The target is the C-terminal domain of a beta-galactosidase from Streptomyces, an enzyme that cleaves galactose from larger sugars. The site is a face of beta strands edged by loops, where aromatic and aliphatic side chains lie beside a few charged ones.

Target sequence: EAGVAAGRTAPAGVEVAVRRGADADYVFVIDHTGQGAEVPVAAGSVELLSGKPADGTVTVAPGEVAVVREPRGQ

The binder is a 71-residue minibinder that meets this face with three strands of its own and nearby loops.

Starting binder: SDYFVEYVISKGNLFIFVIEEDGVYSVKVDLKNLKSKKEKRKSVVDAVNASGKIELSEELEEIIDEALEEI

Folding the sequences together gives this model.
């Protein structure tokens, strides 16, 4: 259970999916609650739809999605 | 380098993300006011083609069909 073991927590109604790349993980966050969400992500991450840094957390607007590239520490 | 396609369905929108070596591309398709699967599929295909950045391959068509089954 890598997601749970990694300490990442998402509120009920917030979907988090992770795809593993060669040098990074790609984290897809979907807010189904309609109230917005904050989801923890690794330092050095970038939210790819906006191009903005996501160091520590990514914020998702109500009913929207975010895509985060988390660099792997190797 | 990474290459893959992912889709997300949220509040009547279909998001398709293509991660490539040279960048990340996305298409957002509003399906809220479309009634039939045929209309939805056409809208998605049209949006992908209009992007000019994402090639509509057989693989992508299969992913689109899979996504529409979830809606």
């Amino acid at each position: 259970e890598a997601g749970v073991a990694a300490g990442r927590t998402a509120p009920a109604g917030v979907e988090v999916a992770v795809r593993r790349g060669a040098d990074a993980d790609y984290v897809f966050v979907i807010d189904h609650t309609g109230q917005g969400a904050e989801v923890p992500v690794a330092a050095g991450s970038v939210e790819l739809l906006s191009g903005k840094p996501a160091d520590g957390t990514v914020t998702v607007a109500p009913g929207e999605v975010a895509v985060v590239r988390e660099p792997r520490g190797q | 380098s990474d290459y893959f396609v992912e889709y997300v369905i949220s509040k009547g929108n279909l998001f398709i993300f293509v991660i490539e070596e040279d960048g990340v591309y996305s298409v957002k398709v509003d399906l809220k006011n479309l009634k039939s699967k045929k209309e939805k599929r056409k809208s998605v295909v049209d949006a992908v083609n209009a992007s000019g950045k994402i090639e509509l391959s057989e693989e992508l068509e299969e992913i689109i069909d899979e996504a529409l089954e979830e809606i």

All structures and outcomes here are model predictions, not experimental results. Each design is compared with the parent sequence, meaning the best one up to that point.

## Design 1: positions 4 and 11

The binder's phenylalanine 4 goes to leucine and lysine 11 to arginine, and predicted binding is about the same. On the first strand, Phe4 lies against the target's Arg19, Tyr26 and Phe28, while the smaller leucine no longer reaches Phe28. In the following loop, Arg11 trades the lysine's contact with target Gly63 for a hydrogen bond to the backbone of His32. A loss and a gain may cancel, or neither may matter much. The parent sequence stays.

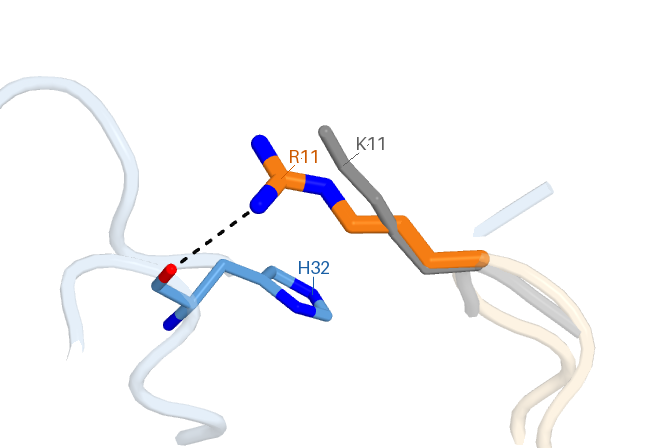
Lysine 11 to arginine beside target His32, with the old binder laid onto the new pose, the old side chain gray, the new one orange and the target blue. Only one of the repeated predictions is pictured each time, with dashes for its possible hydrogen bonds; the text goes by what most predictions agree on, which may be fewer bonds.

## Design 2: position 4

Changing phenylalanine 4 to methionine comes out ahead in the prediction. Like leucine, methionine keeps the target's Arg19 and Tyr26 and gives up Phe28. The pose also shifts, bringing binder Glu6 closer against target Arg19 and binder Phe15 onto target Ile30. A flexible, unbranched side chain may let the strands settle together more comfortably. Met4 enters the parent sequence.

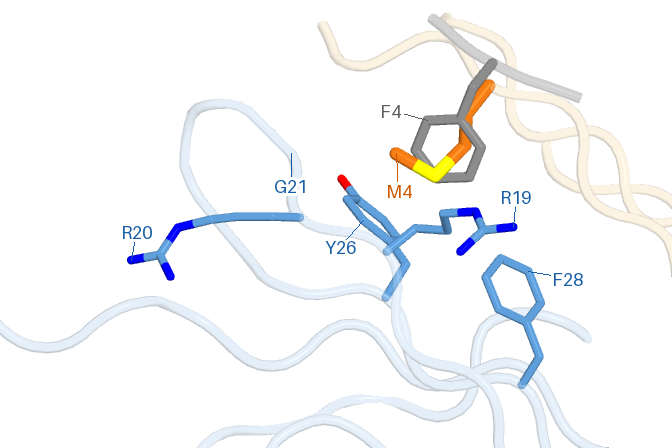
Phenylalanine 4 to methionine, near target Arg19, Tyr26 and Phe28.

## Design 3: positions 2 and 28

With aspartate 2 to glutamine and lysine 28 to alanine, predicted affinity is lower. Asp2, in the binder's opening loop, nestles against target Gly21, Ala22 and Tyr26, hydrogen bonding to the Ala22 backbone and to Tyr26. Lys28, on the third strand, only grazes target Gly63. The mutant cannot be placed reliably, so its contacts are unknown. Losing the aspartate is the likelier cause, though the pairing leaves that unproven. Neither mutation is kept.

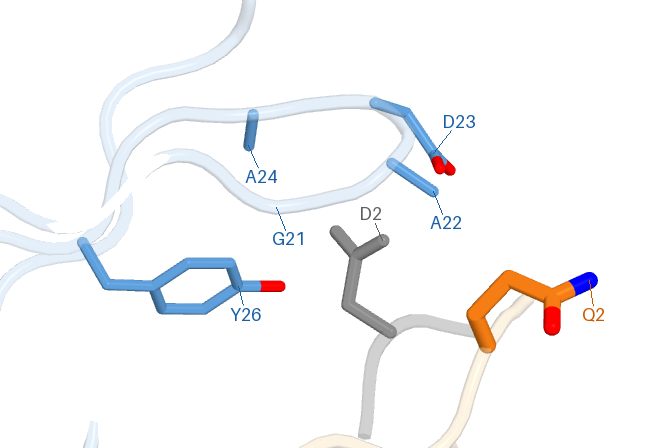
Aspartate 2 to glutamine, with target Gly21, Ala22, Asp23 and Tyr26.

## Design 4: position 2

Mutating aspartate 2 to serine is expected to hurt. Serine just brushes the target's Gly21 and Ala22, and the hydrogen bonds to Ala22 and Tyr26 are gone. Binder Glu6 also sits less snugly against target Arg19. A short hydroxyl side chain seems a poor substitute for a carboxylate, whose oxygens can accept hydrogen bonds from different directions. Asp2 stays.

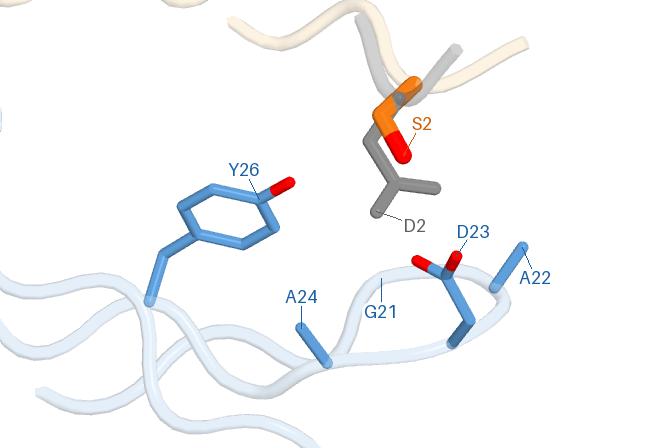
Serine replacing aspartate 2, beside target Gly21, Ala22 and Tyr26.

## Design 5: position 10

Serine 10 becomes valine, and predicted binding is much stronger. In the parent's pose, this first-strand serine hydrogen bonds to target His32. Valine gives up that bond but rests against both His32 and Ile30, probably covering a greasy spot that serine leaves open. Its branched shape also suits a beta strand.

The neighbors adjust. Binder Val8, Phe15 and Phe17 gain contact with target Val65, Glu64 and Leu49, respectively, while binder Lys11, Phe15 and Val24 let go of target His32, Ile30 and Val67. Val10 is carried forward.

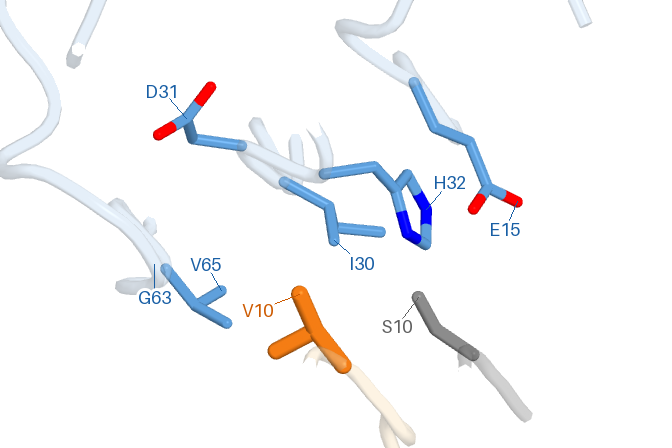
Serine 10 to valine, among target Ile30, His32, Gly63 and Val65.

## Design 6: position 19

The predicted effect of isoleucine 19 to alanine is strongly negative. Ile19 extends from the binder's second strand to the ring of target Tyr26. With alanine there, no dependable pose emerges. A lone methyl group would presumably leave a hollow next to the ring, and might weaken the binder's own sheet too. The parent sequence keeps Ile19.

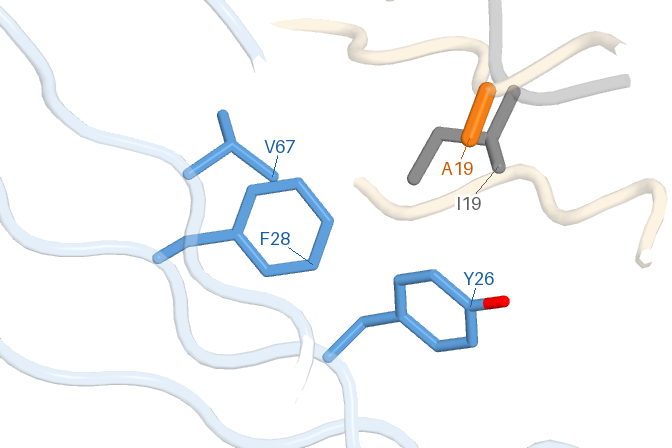
Isoleucine 19 to alanine, facing target Tyr26, Phe28 and Val67.

## Design 7: positions 6 and 22

Glutamate 6 to glutamine, together with aspartate 22 to glycine, is expected to help. On the first strand, Glu6 forms a salt bridge with target Arg19 and leans on Phe28. Gln6 keeps the Phe28 contact and hydrogen bonds to the arginine instead. Binder position 22 lies in a loop and makes no lasting target contact in either form.

A neutral amide may be easier to bury beside an aromatic ring, or glycine may ease the loop's turn. The credit cannot be divided, and both mutations join the parent sequence.

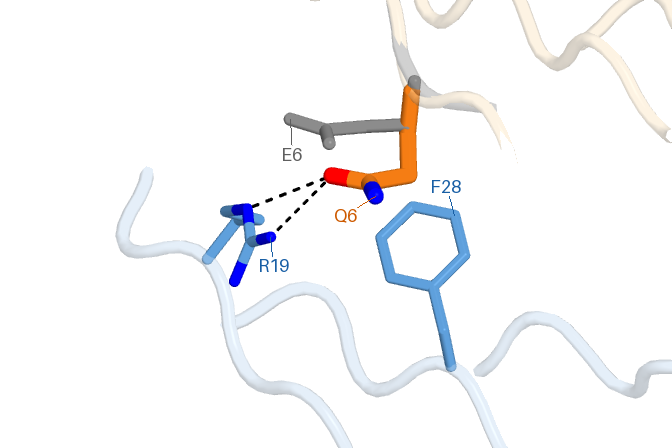
Glutamate 6 to glutamine, next to target Arg19 and Phe28.

## Design 8: position 10

Swapping valine 10 to threonine comes out behind in the prediction. Threonine has nearly the same shape, with a hydroxyl replacing a methyl. It still touches target Ile30 and restores a hydrogen bond to His32, while binder Phe15 loses target Glu64. As with serine, the bond apparently does not repay the loss of nonpolar surface. Val10 remains.

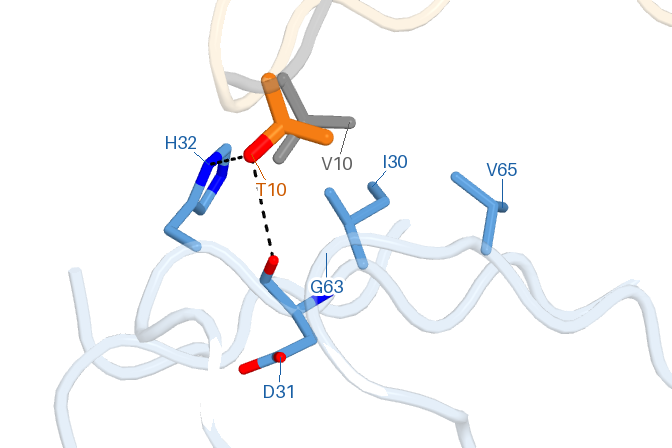
Valine 10 to threonine, with target Ile30 and His32.

## Design 9: positions 10 and 28

Pairing valine 10 to leucine with lysine 28 to valine leaves predicted affinity essentially unchanged. Leucine keeps the target's Ile30 and His32 and extends to Glu64. Val28 cannot form the salt bridge that Lys28 makes with Glu64 in this parent, and binder Val8 and Phe15 slip off target Val65 and Glu64, respectively. The salt bridge looks dispensable here, although leucine could be compensating. Neither mutation is adopted.

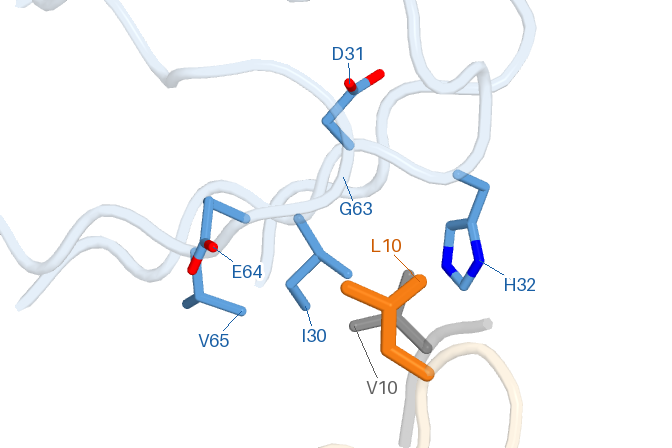
Valine 10 to leucine, near target Ile30, His32 and Glu64.

## Design 10: position 24

Valine 24 to leucine makes no real difference to predicted binding. From the binder's third strand, valine meets target Leu48 and Leu49, and leucine additionally reaches Val67. This hydrophobic patch seems to accept either size without rewarding the extra contact. The parent sequence retains valine.

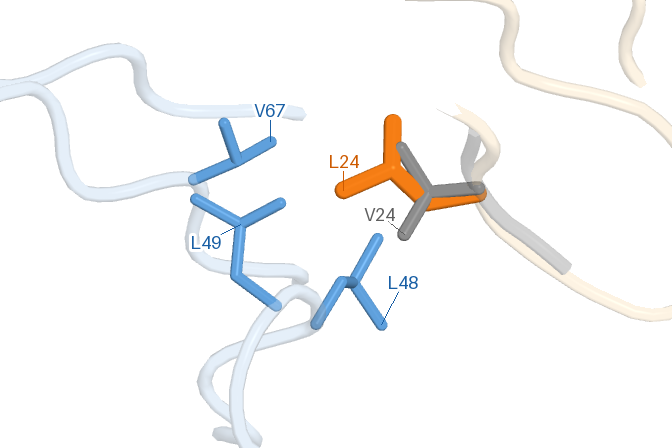
Valine 24 to leucine, against target Leu48, Leu49 and Val67.

## Design 11: position 34

For leucine 34 to alanine, the predicted effect is neutral. This binder loop position has no persistent contact with the target before or after, which probably explains why trimming it matters so little. Leu34 stays.

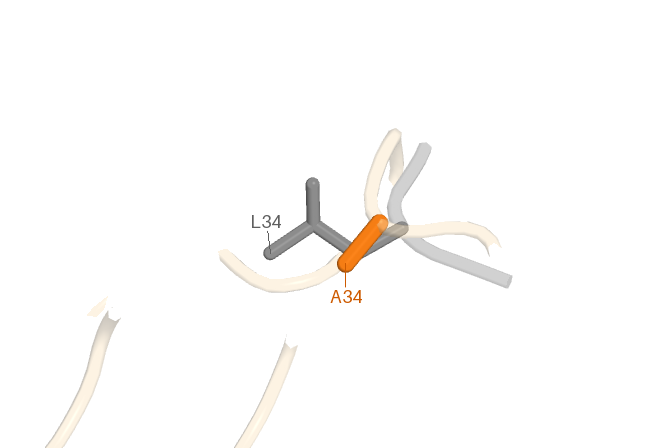
Leucine 34 to alanine, with no target residue close enough to be drawn.

## Design 12: position 2

When aspartate 2 goes to arginine, predicted binding is weaker. The aspartate's hydrogen bonds to the target's Ala22 backbone and Tyr26 disappear, along with its Gly21 contact, and arginine finds no stable partner. Its long, positive side chain donates hydrogen bonds where the site appears to want an acceptor. The mutation is dropped.

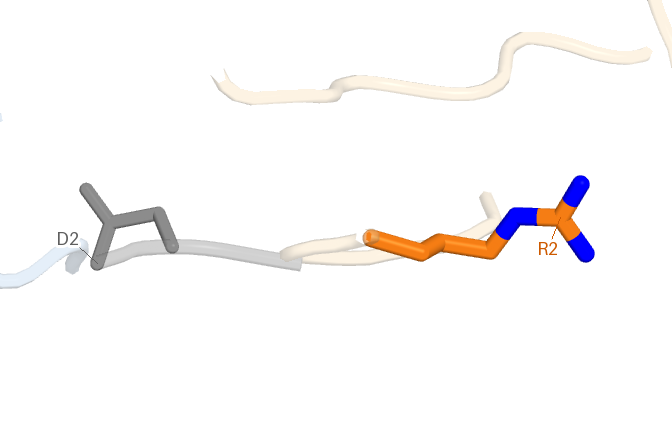
Aspartate 2 to arginine, with the old binder laid onto the new pose and no target residue near enough to show.

## Design 13: position 2

Aspartate 2 to isoleucine lowers predicted affinity. Isoleucine's side chain cannot hydrogen bond, and it fails to stay against target Gly21 or Tyr26. Hydrophobic bulk, useful at binder position 10, does not seem to replace polar bonds at this loop. The parent sequence is unchanged.

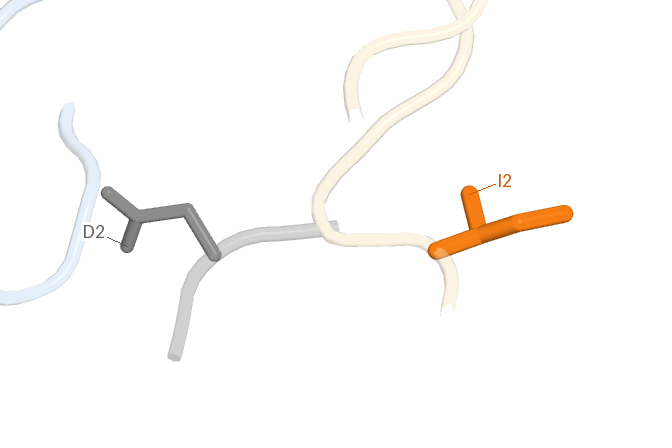
Aspartate 2 to isoleucine, with the old binder laid onto the new pose and no target residue within drawing range.

## Design 14: position 2

The design with aspartate 2 to histidine falls behind in the prediction. Histidine can form hydrogen bonds, yet it holds none of the aspartate's contacts with target Gly21, Ala22 and Tyr26. Polarity alone appears insufficient, perhaps because the ring has a different shape and no negative charge. Asp2 is retained.

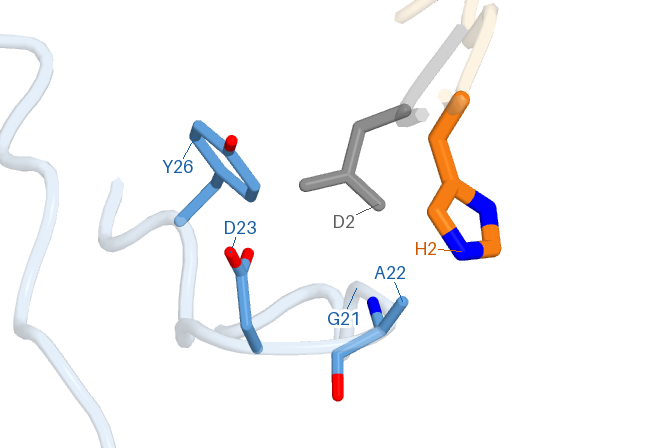
Aspartate 2 to histidine, near target Gly21, Ala22 and Tyr26.

## Design 15: positions 15 and 17

Phenylalanine 15 to arginine plus phenylalanine 17 to lysine is expected to hurt badly. Both sit on the binder's second strand, where Phe15 covers target Glu64 and Val65, and Phe17 lies among Phe28, Leu49, Val65 and Val67. The prediction settles on no trustworthy arrangement for the mutant. Burying charges on this largely nonpolar surface is probably costly, though the share of each mutation is unknown. Both phenylalanines stay.

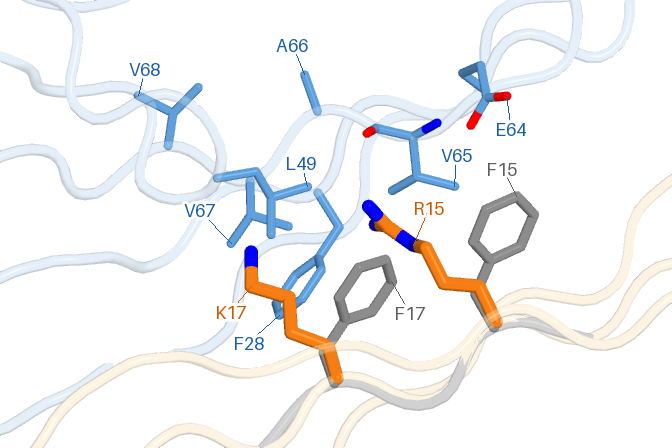
Phenylalanine 15 to arginine and phenylalanine 17 to lysine, laid onto the parent's pose near target Phe28, Leu49, Glu64, Val65 and Val67.

## Design 16: position 2

Turning aspartate 2 to glycine has a negative predicted effect. With no side chain, the position loses its hold on target Gly21, Ala22 and Tyr26. Glycine cannot be too bulky, so crowding alone is unlikely to explain the results at this position, and the missing hydrogen bonds are the common thread. Glycine is not kept.

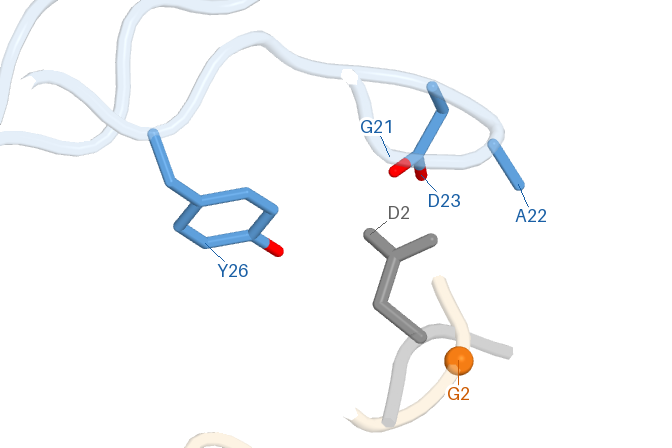
Aspartate 2 to glycine, beside target Gly21, Ala22 and Tyr26.

## Design 17: positions 2 and 10

Combining aspartate 2 to serine with valine 10 to leucine gives far lower predicted affinity. Ser2 loses the aspartate's hydrogen bonds and only skims target Ala22. Leu10 adds target Gly63 and Glu64 to Ile30 and His32, while binder Phe15 loses Glu64. Serine alone was unfavorable in an earlier parent, making it the main suspect, but the contacts do not explain why this drop is larger. Both mutations are discarded.

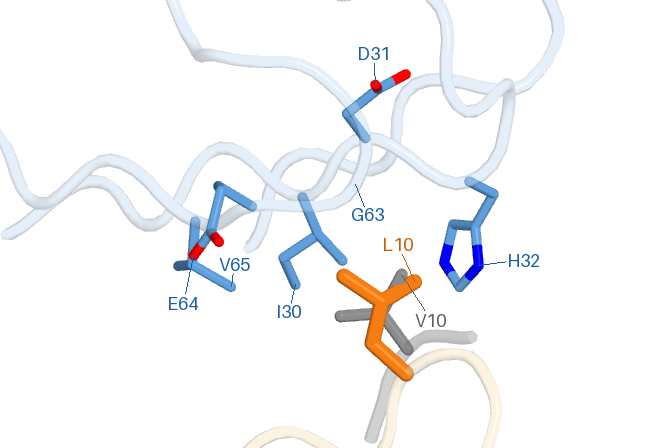
Valine 10 to leucine, among target Ile30, His32, Gly63 and Glu64.

## Design 18: positions 8 and 19

With valine 8 to tyrosine and isoleucine 19 to serine, predicted binding is much weaker. On the first strand, Val8 fits against target Ile30 and Val65, whereas tyrosine leaves Val65 and spreads across Glu15, Ala17, Phe28 and Ile30. Ser19 keeps only a faint touch on target Phe28, where isoleucine meets both Tyr26 and Phe28. Binder Gln6 moves closer against target Arg19, but Asp2 loses Gly21 and its hydrogen bonds.

The result echoes alanine at position 19, although the bulky tyrosine may also push the binder out of place. The parent sequence stands.

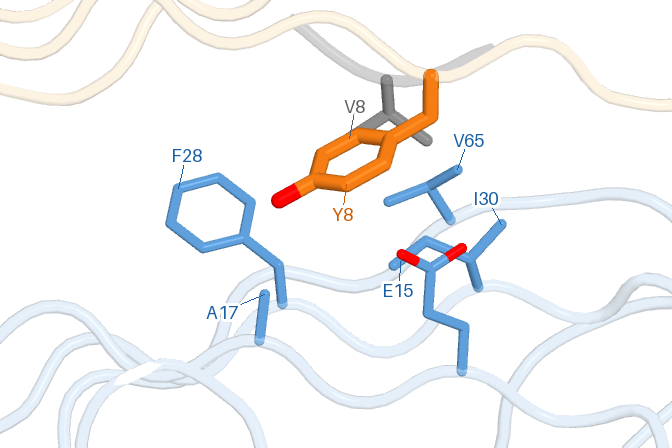
Valine 8 to tyrosine, with target Glu15, Ala17, Phe28, Ile30 and Val65.

## What this target wants

The best sequence overall is design 7, which carries phenylalanine 4 to methionine, glutamate 6 to glutamine, serine 10 to valine and aspartate 22 to glycine. It comes out far ahead of the starting binder in the prediction, and its interface is modelled with confidence.

Final binder: SDYMVQYVIVKGNLFIFVIEEGGVYSVKVDLKNLKSKKEKRKSVVDAVNASGKIELSEELEEIIDEALEEI

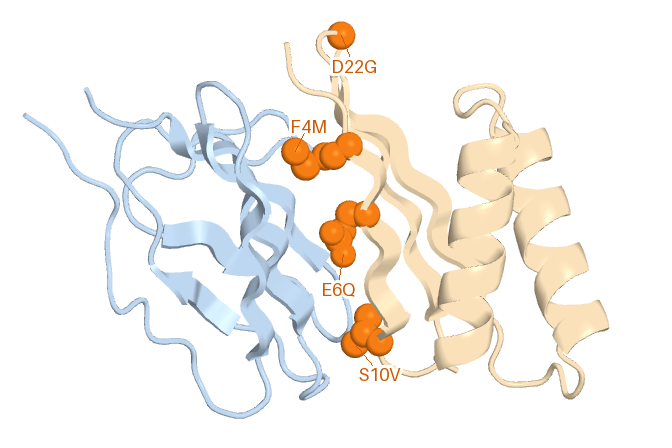
The final complex, with the target pale blue, the binder pale orange and the side chains that differ from the start as orange spheres.

The predictions favor a hydrophobic center on the binder's strands. Phe15, Phe17 and Ile19 cover the target's Tyr26, Phe28, Leu49, Val65 and Val67, with binder Val8 alongside on target Ile30 and Val65. Position 10 prefers a nonpolar side chain against target Ile30 and His32, where valine beats serine and threonine despite their hydrogen bonds. Position 24 takes valine or leucine.

At the edge, the predictions favor aspartate at binder position 2, bonded to the target's Ala22 backbone and Tyr26, over every replacement tried. Beside target Arg19 they favor methionine at position 4 and glutamine at position 6, the latter tested only together with Gly22.

They argue against removing the binder's Asp2, shrinking Ile19, putting a hydroxyl at position 10 or replacing the central phenylalanine pair with charged residues. An added contact or hydrogen bond is no guarantee of stronger predicted binding, and what seems to count is matching the chemistry of each patch.